Design review of a nanobody against a Sclerotiniaceae ubiquitin-like protein

The target is a ubiquitin-like domain-containing protein from the fungal family Sclerotiniaceae, and the sequence used may be just one domain of it. The site spans strand residues and a neighboring helix.

Target sequence: MRSSSRGPETPTPASRESKPEPGTGNDIGANSDKPKTIPIKVVDQQGTEITFKIKRNKPLQKIIDAYCSHKEIRDQKMVRFTFDGDRVQTNDTADSLEMDEEGRIDVFFEQQGGGLDN

Starting nanobody: QVQLQESGGGLVQAGGSLRLSCAASGSVTNIFRMGWYRQAPGKQREFVAISIDGVDVYAGSVKGRFTISRDNAKNTVYLQMNSLEPEDTAVYYCNVEWRGRDYWGQGTQVTVSA

The predicted pose of the binder on its target:
């Protein structure tokens, strides 16, 4: 009995078996109770960096609050935080801004009375 | 009243690792901020790392080498210090903010020999 056996194709693996490569976005920690966190550096105008680690789905406002608390900035209107040139909004997250493996936020201090040459 | 018990300091060779722990005792719940500062001889106390409101914050001098974590069930904060350098030699202080007040430990010595 000559079934036309379907065995022709073991090799359609021209796709190579695409056995999941561990690095293909299938990190073992990604599906466990490890948090999906991202390092985000906040860089000021002088190049000083402070690194924050936060879950990608948490509001970046938490970084703004932590930065201002750490720098003893009472009035957050005195600082602007931008990602890729756009002001970070209250409900932005690393995910909503589509940050890659790490993020960069730039901080600019308002210069109250700066440039006084009286 | 919150009391802080630090442990894990000691002498280690450069390139080595230490893990600091700090447990907050007393009737505390929902601790807002826990963190670590350090003071080397002749220098001002400096920020190392804090865990606050779901965010971990690191000084640039320790990024990539130190990792802060906390166990809220035990009211304990940890600092994993890897790739230690002689410049990391300092007294390390635990700091906790609870109900709007800061609490400080007595400090634990970390000494990194060349």
């Amino acid at each position: 009995m000559r079934s036309s056996s379907r065995g022709p194709e073991t090799p359609t693996p021209a796709s190579r078996e695409s056995k999941p490569e561990p690095g293909t976005g299938n990190d073992i920690g990604a599906n466990s109770d490890k948090p999906k966190t991202i390092p985000i550096k906040v860089v000021d105008q002088q190049g000083t960096e402070i690194t924050f680690k936060i879950k990608r789905n948490k509001p970046l406002q938490k970084i703004i609050d932590a930065y201002c608390s750490h720098k003893e900035i009472r009035d957050q209107k005195m600082v602007r935080f931008t990602f890729d040139g756009d002001r970070v909004q209250t409900n932005d997250t690393a995910d909503s801004l589509e940050m890659d493996e790490e993020g960069r936020i730039d901080v600019f201090f308002e210069q109250q009375g700066g440039g006084l040459d009286n | 009243q919150v009391q802080l018990q630090e442990s894990g300091g000691g002498l280690v060779q450069a390139g080595g690792s230490l893990r600091l722990s700090c447990a907050a005792s007393g009737s505390v719940t929902n601790i807002f901020r826990m963190g670590w500062y350090r003071q080397a001889p002749g220098k001002q106390r400096e920020f190392v790392a804090i865990s606050i409101d779901g965010v971990d914050v690191y000084a640039g001098s320790v990024k990539g080498r130190f990792t802060i974590s906390r166990d809220n069930a035990k009211n304990t904060v940890y600092l994993q210090m890897n790739s230690l350098e002689p410049e990391d030699t300092a007294v390390y202080y635990c700091n906790v903010e609870w109900r709007g007040r800061d609490y400080w430990g007595q400090g634990t010595q970390v000494t990194v020999s060349a």

All structures here are computed, so every effect on binding is a prediction rather than a measurement. Numbering runs sequentially along each chain and follows no antibody scheme.

The starting design, the first lead, binds in the model mainly through CDR2, whose backbone hydrogen-bonds to target Thr51 and Lys53. From the binder's framework, Phe47 rests against target His70 and Lys63 forms a salt bridge with target Glu49.

Trial 1. Val55Met lengthens a CDR2 side chain that sits against target Phe52, Ile54 and Lys62. Introduced into this binder, it is a predicted setback for binding. Methionine keeps target Ile54 and Lys62 but trades Phe52 for Ile63, while binder Phe47 gains target Ile50. The new packing may not repay the loss of the aromatic contact.

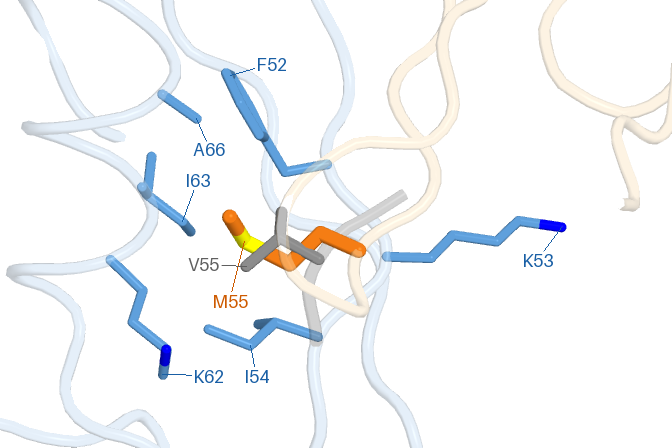
Val55Met, with the old side chain in gray, the new one in orange, and target residues including Phe52, Ile54, Lys62 and Ile63 in blue. The close-ups each come from a single predicted structure, whose polar contacts are dashed; the text follows the consensus of the predictions, so the two can differ.

Trial 2. Asp53Ser removes the CDR2 carboxylate that forms a salt bridge with target Lys62. The change is predicted to hurt binding badly. The variant cannot be placed reliably on the target, which suggests that the charge pair anchors the loop in a way a small neutral hydroxyl cannot.

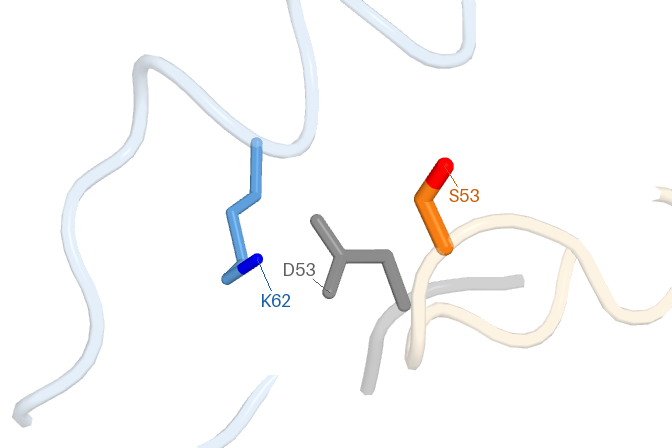
Asp53Ser beside target Lys62.

Trial 3. Asp53Thr + Asp56Thr + Tyr58Phe alters the partner of target Lys62 and the two residues whose backbones bond to target Lys53 and Thr51; Tyr58 also leans on that Lys53. Predicted binding after these mutations is much weaker, and no dependable pose emerges. Losing the salt bridge could be enough, given trial 2, but the three effects are not separated.

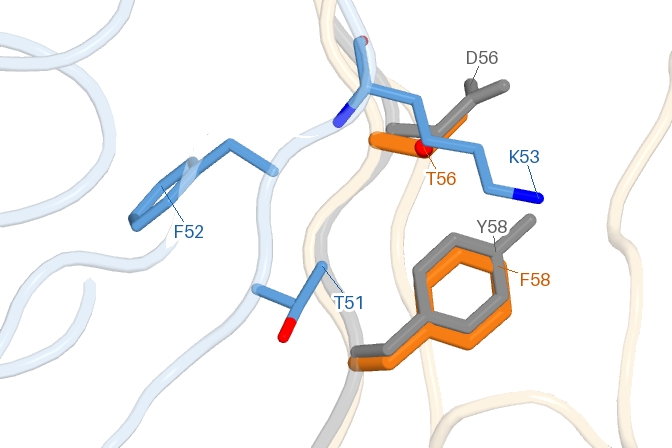
Asp56Thr + Tyr58Phe laid onto the earlier design's pose, with target Thr51, Phe52 and Lys53.

Trial 4. Val55Met + Asp56Glu + Trp98His changes the valine against target Phe52, Ile54 and Lys62, the aspartate backbone-bonded to target Lys53, and a CDR3 residue with no stable contact. The predicted verdict is an improved binder, and it becomes the current lead. The pose shifts: Glu56 keeps the backbone bond and now also packs against target Lys53, and binder Gly60 gains a backbone bond to target Glu49. Binder Met55 and Phe47 make the same contacts as in trial 1, and His98 makes no lasting one. Since Val55Met alone was unfavorable, the gain probably needs one or both of its companions.

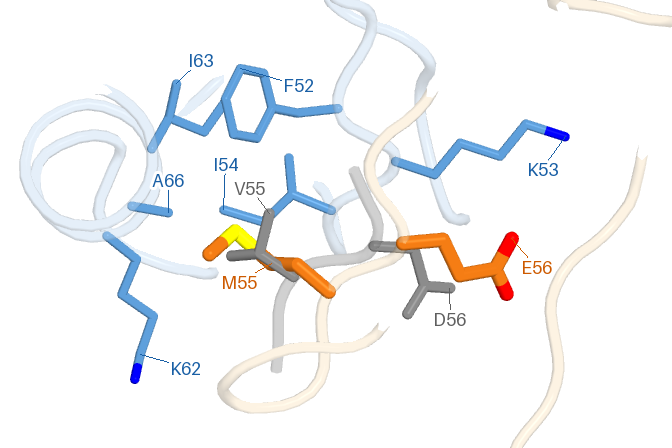
Val55Met + Asp56Glu with target Phe52, Lys53, Ile54, Lys62 and Ile63.

Trial 5. Val57Asp puts a charge on the CDR2 residue that lies against target Phe52. Relative to the current lead, it seems in the model to strongly disfavor complex formation. No trustworthy pose results, probably because a carboxylate is costly to bury against a nonpolar ring.

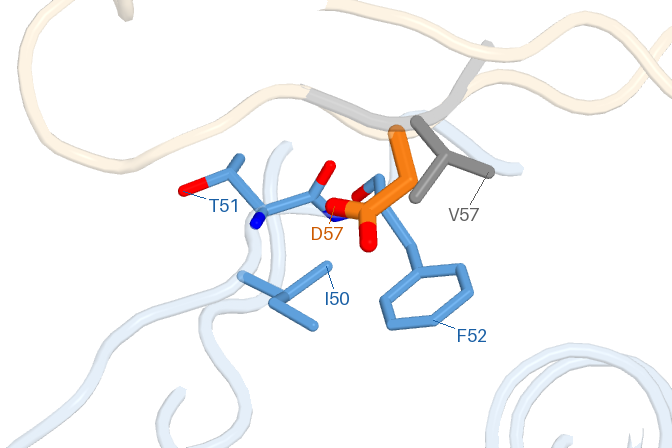
Val57Asp laid onto the earlier design's pose, with target Ile50, Thr51 and Phe52.

Trial 6. Arg33Lys exchanges one positive side chain for another at a CDR1 position that grazes target Ser69. Introduced into this binder, it is a predicted improvement and is carried forward. The pose shifts again, and Lys33 has no persistent target contact. The contacts do not explain the gain, though the smaller side chain may let the binder settle differently.

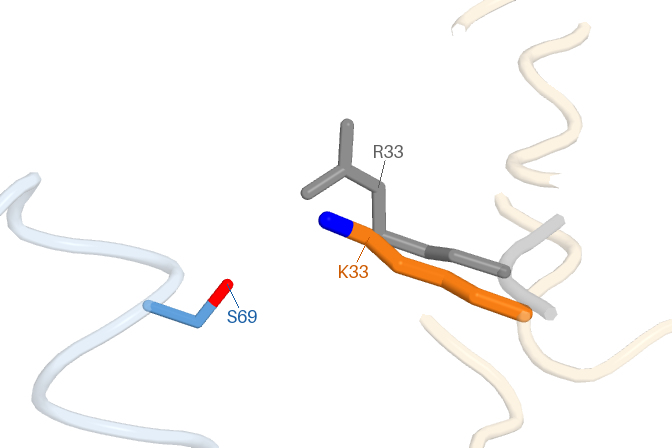
Arg33Lys near target Ser69.

Trial 7. Val28Ile adds a carbon to a CDR1 residue with no stable target contact. The change is predicted to be about neutral for binding and is not kept. Isoleucine also stays out of the interface, which probably accounts for the result.

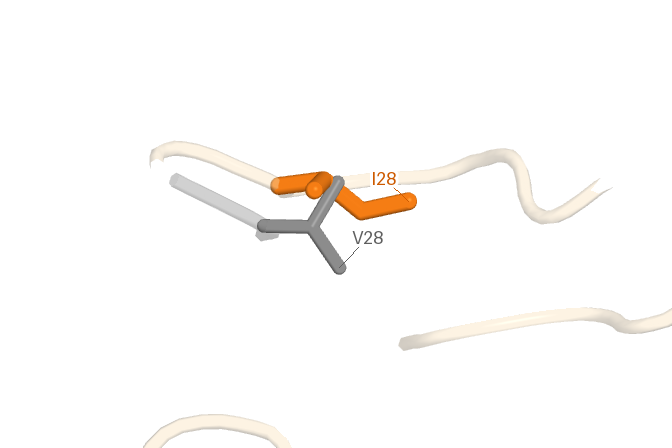
Val28Ile, with no target residue close enough to draw.

Trial 8. Glu56Arg reverses the charge of the binder residue that bonds to and packs against target Lys53. Computed binding after Glu56Arg is far weaker. The model finds no reliable pose, and repulsion between the arginine and that lysine is a plausible cause.

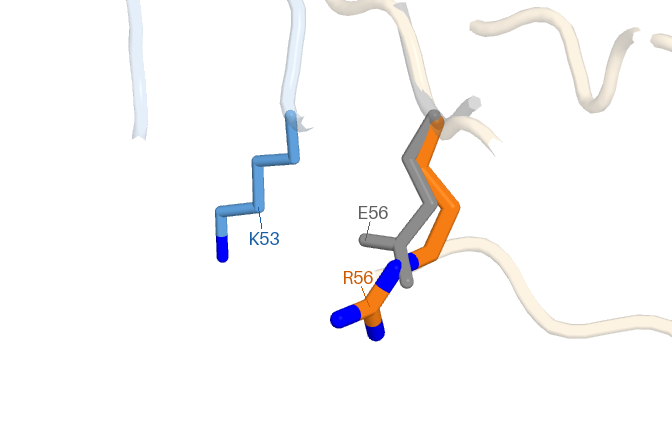
Glu56Arg laid onto the earlier design's pose, with target Lys53.

Trial 9. Gly54Asn + Tyr58Glu + Ala59Gly replaces a glycine that brushes target Lys53, the tyrosine that rests on that lysine and bonds to target Thr51, and an alanine that brushes target Glu49. The predicted verdict is a severely impaired binder. Glu58 keeps the backbone bond and forms a salt bridge with target Lys53, Asn54 has no lasting contact, and Gly59 still grazes target Glu49. Binder Met55 gains target Phe52, while binder Lys63 loses its packing against target Thr51. A salt bridge may be a poor substitute for aromatic packing, although the glycine changes could also disturb the loop.

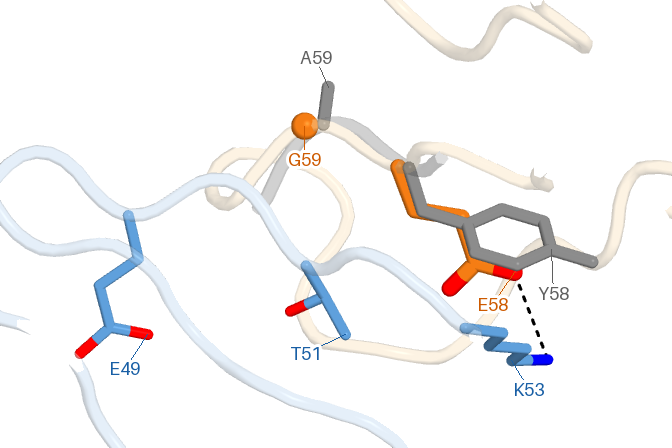
Tyr58Glu + Ala59Gly with target Glu49, Thr51 and Lys53.

Trial 10. Val57Met lengthens the nonpolar side chain that touches target Phe52. Relative to the current lead, it is predicted to favor complex formation, and it is carried forward. Methionine keeps target Phe52 and also reaches Ile50 and His70, so it probably fills the space between strand and helix more fully. The gain comes despite binder Lys63 moving close to the like-charged target Lys41.

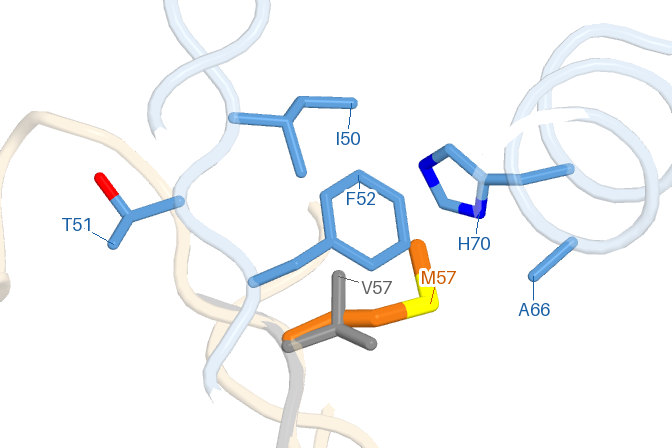
Val57Met with target Ile50, Phe52, Ala66 and His70.

Trial 11. Glu56Tyr puts an aromatic ring in place of the acid lying along target Lys53. In this binder, it is a predicted setback for binding. The backbone bond survives but the packing against the lysine goes, suggesting that a neutral ring complements it less well than a flexible acid.

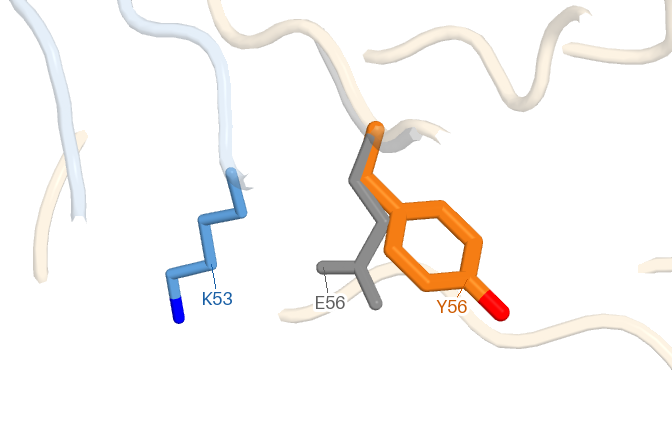
Glu56Tyr beside target Lys53.

Trial 12. Asp53Val + Glu56Tyr + Tyr58Asp replaces the partner of target Lys62 and both side chains that pack against target Lys53. The combination is expected to hurt binding greatly, and it yields no credible pose. Disrupted contacts with both lysines are the likely cause, though no single mutation can be blamed.

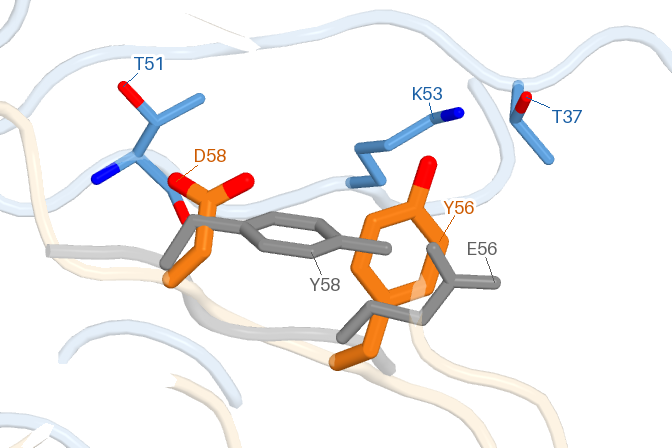
Glu56Tyr + Tyr58Asp laid onto the earlier design's pose, with target Thr37, Thr51 and Lys53.

Trial 13. Glu56Asn substitutes a shorter, neutral amide for the acid against target Lys53. Modeled binding after Glu56Asn is much weaker. As with tyrosine, only the backbone bond remains. Reach and negative charge may both matter here, but the contacts do not show why asparagine costs more than tyrosine.

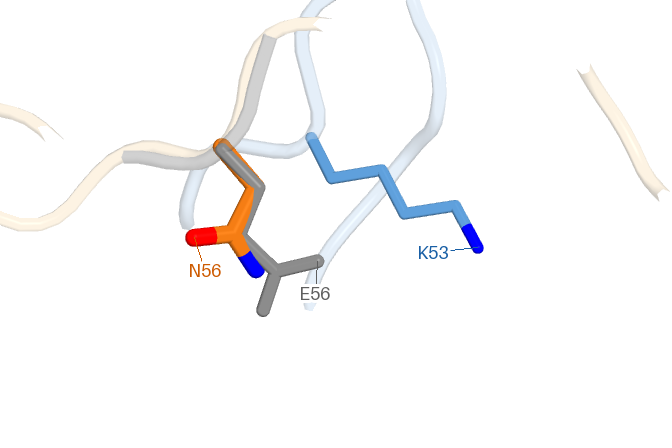
Glu56Asn beside target Lys53.

Trial 14. Met55Tyr brings a ring to the binder position that touches target Ile54, Lys62 and Ile63. The computed verdict is a greatly impaired binder. Tyrosine contacts target Phe52, Ile54 and Ala66, and the salt bridge from binder Asp53 to target Lys62 disappears. The rigid bulk may pry that pair apart, a loss that regaining target Phe52 does not offset.

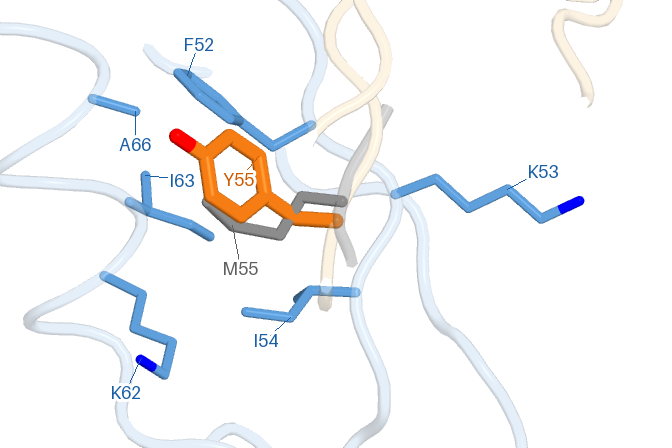
Met55Tyr with target Phe52, Ile54, Lys62, Ile63 and Ala66.

Trial 15. Ile50His changes the binder's own Ile50, a CDR2 residue in light contact with target His70. Relative to the current lead, it seems to leave predicted complex formation roughly unaffected, and it is not kept. Histidine touches target His70 just as lightly, and binder Phe47 loses target Ile50. Both contacts may be peripheral.

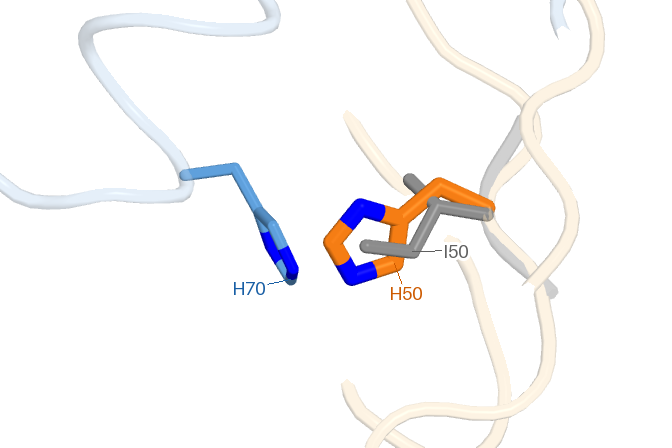
Binder Ile50His near target His70, with the old binder laid onto the new pose.

Trial 16. Tyr58Pro replaces the residue that packs against target Lys53 and shares a backbone bond with target Thr51. Introduced into this binder, it is a large predicted setback, leaving no reliable pose. Proline lacks both an amide hydrogen and an aromatic ring, so it probably spoils the strand pairing and the packing together.

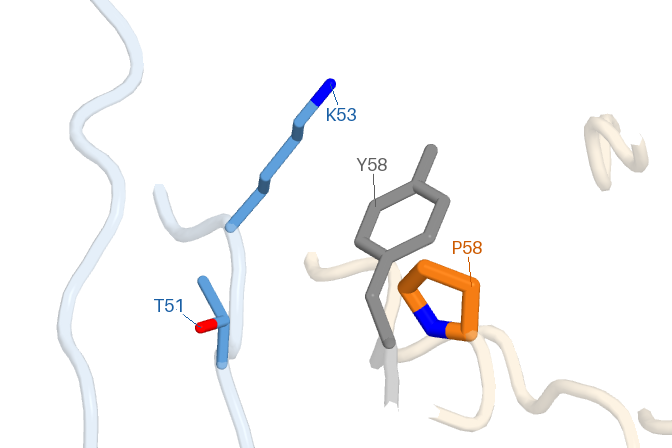
Tyr58Pro with target Thr51 and Lys53.

Trial 17. Ile50Leu + Asp53Asn + Tyr58Asp changes the binder side chains that respectively graze target His70, pair with target Lys62 and rest on target Lys53. The set is predicted to hurt binding severely. Leu50 now packs against target His70, binder Met57 gains target Ala66, and Asp58 keeps only the backbone bond to target Thr51. Asn53 has no stable contact, binder Glu56 stops packing against target Lys53, and binder Lys63 leaves target Lys41 and Thr51. The losses at target Lys53 and Lys62 probably outweigh the added packing.

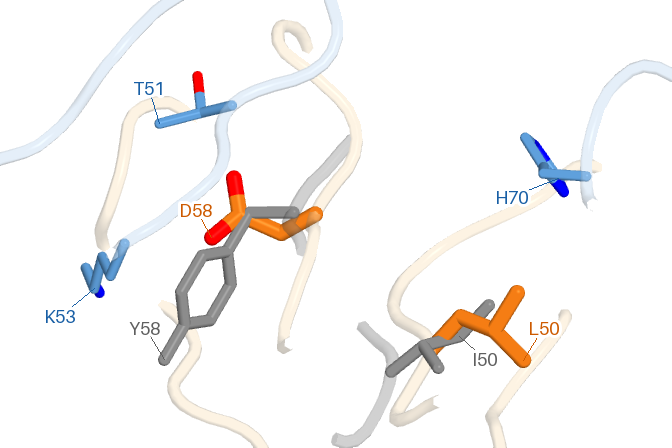
Ile50Leu + Tyr58Asp with target Thr51, Lys53 and His70.

Trial 18. Tyr58Trp enlarges the aromatic residue that rests on target Lys53 and bonds to target Thr51. Predicted binding after Tyr58Trp is weaker. Tryptophan keeps the backbone bond and spreads over target Thr51, Phe52 and Lys53, while binder Lys63 loses its contact with that threonine. The larger ring may crowd its neighbors even as it touches more of the target.

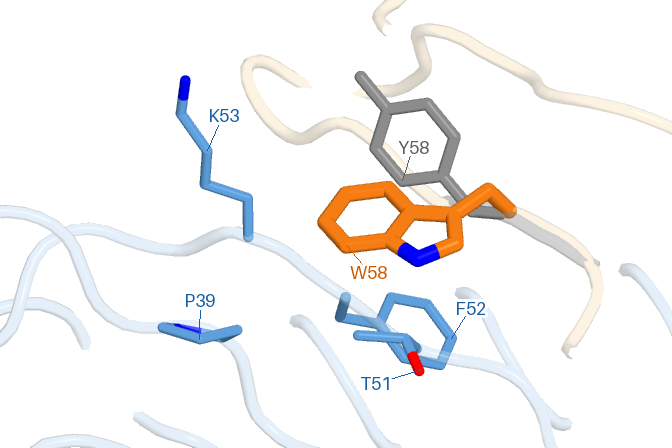
Tyr58Trp with target Pro39, Thr51, Phe52 and Lys53.

Trial 19. Asp53Ile + Met55Lys + Glu56Leu removes the acids facing target Lys62 and Lys53 and puts a positive charge where methionine meets target Ile54, Lys62 and Ile63. The predicted verdict is a heavily impaired binder, with no dependable pose. The loop probably loses its charge match with the target, although the individual effects are unresolved.

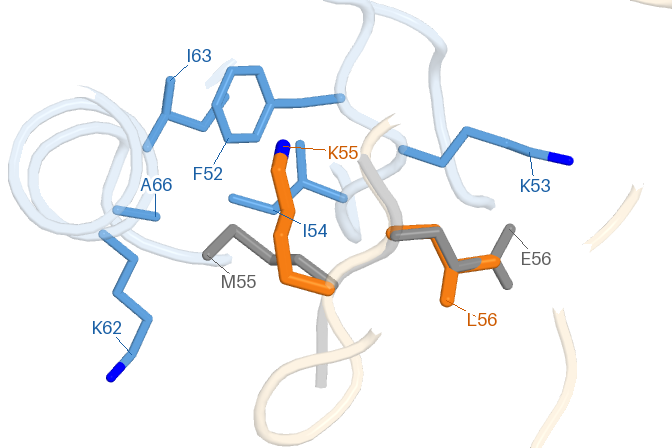
Met55Lys + Glu56Leu laid onto the earlier design's pose, with target Lys53, Ile54, Lys62 and Ile63.

The best design is the lead from trial 10, which carries Arg33Lys + Val55Met + Asp56Glu + Val57Met + Trp98His. It is predicted to bind far better than the starting nanobody, and its interface is modeled with confidence.

Final sequence: QVQLQESGGGLVQAGGSLRLSCAASGSVTNIFKMGWYRQAPGKQREFVAISIDGMEMYAGSVKGRFTISRDNAKNTVYLQMNSLEPEDTAVYYCNVEHRGRDYWGQGTQVTVSA

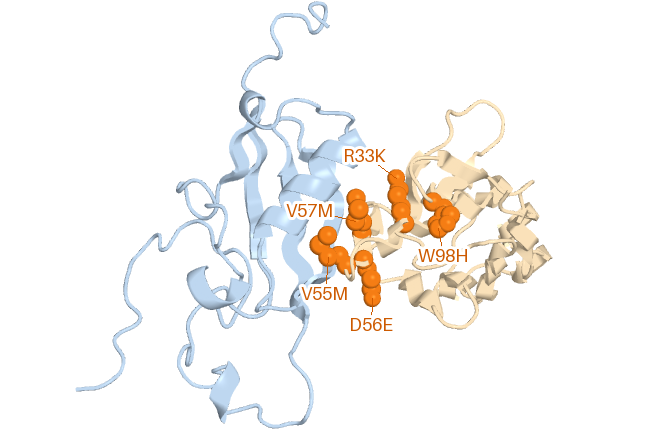
The whole final complex, with the target in pale blue, the binder in pale orange and the side chains that differ from the start as orange spheres.

The predictions favor a binder that pairs its backbone with the target strand, through binder positions 56, 58 and 60 opposite target Lys53, Thr51 and Glu49. They also favor an acid at each of two target lysines: binder Asp53 for the salt bridge with Lys62, and binder Glu56 for packing along Lys53. Every variant lacking Asp53 fares far worse, and arginine, asparagine and tyrosine all fall short of Glu56.

At binder position 57, the preferred side chain is long, flexible and nonpolar, with methionine spanning target Ile50, Phe52 and His70. Binder position 58 does best with tyrosine. Position 55 suits a moderately sized nonpolar residue, though methionine comes out ahead only alongside Asp56Glu + Trp98His. Lysine is favored over arginine at binder position 33, for reasons the contacts leave open.

The predictions argue against a ring at binder position 55, a positive charge at 56, an acid at 57, and proline or tryptophan at 58. Acids at 58 also fare poorly, though they appear only in combinations. In these models, extra contacts do not pay when they come with the loss of the salt bridge to target Lys62 or the packing around target Lys53.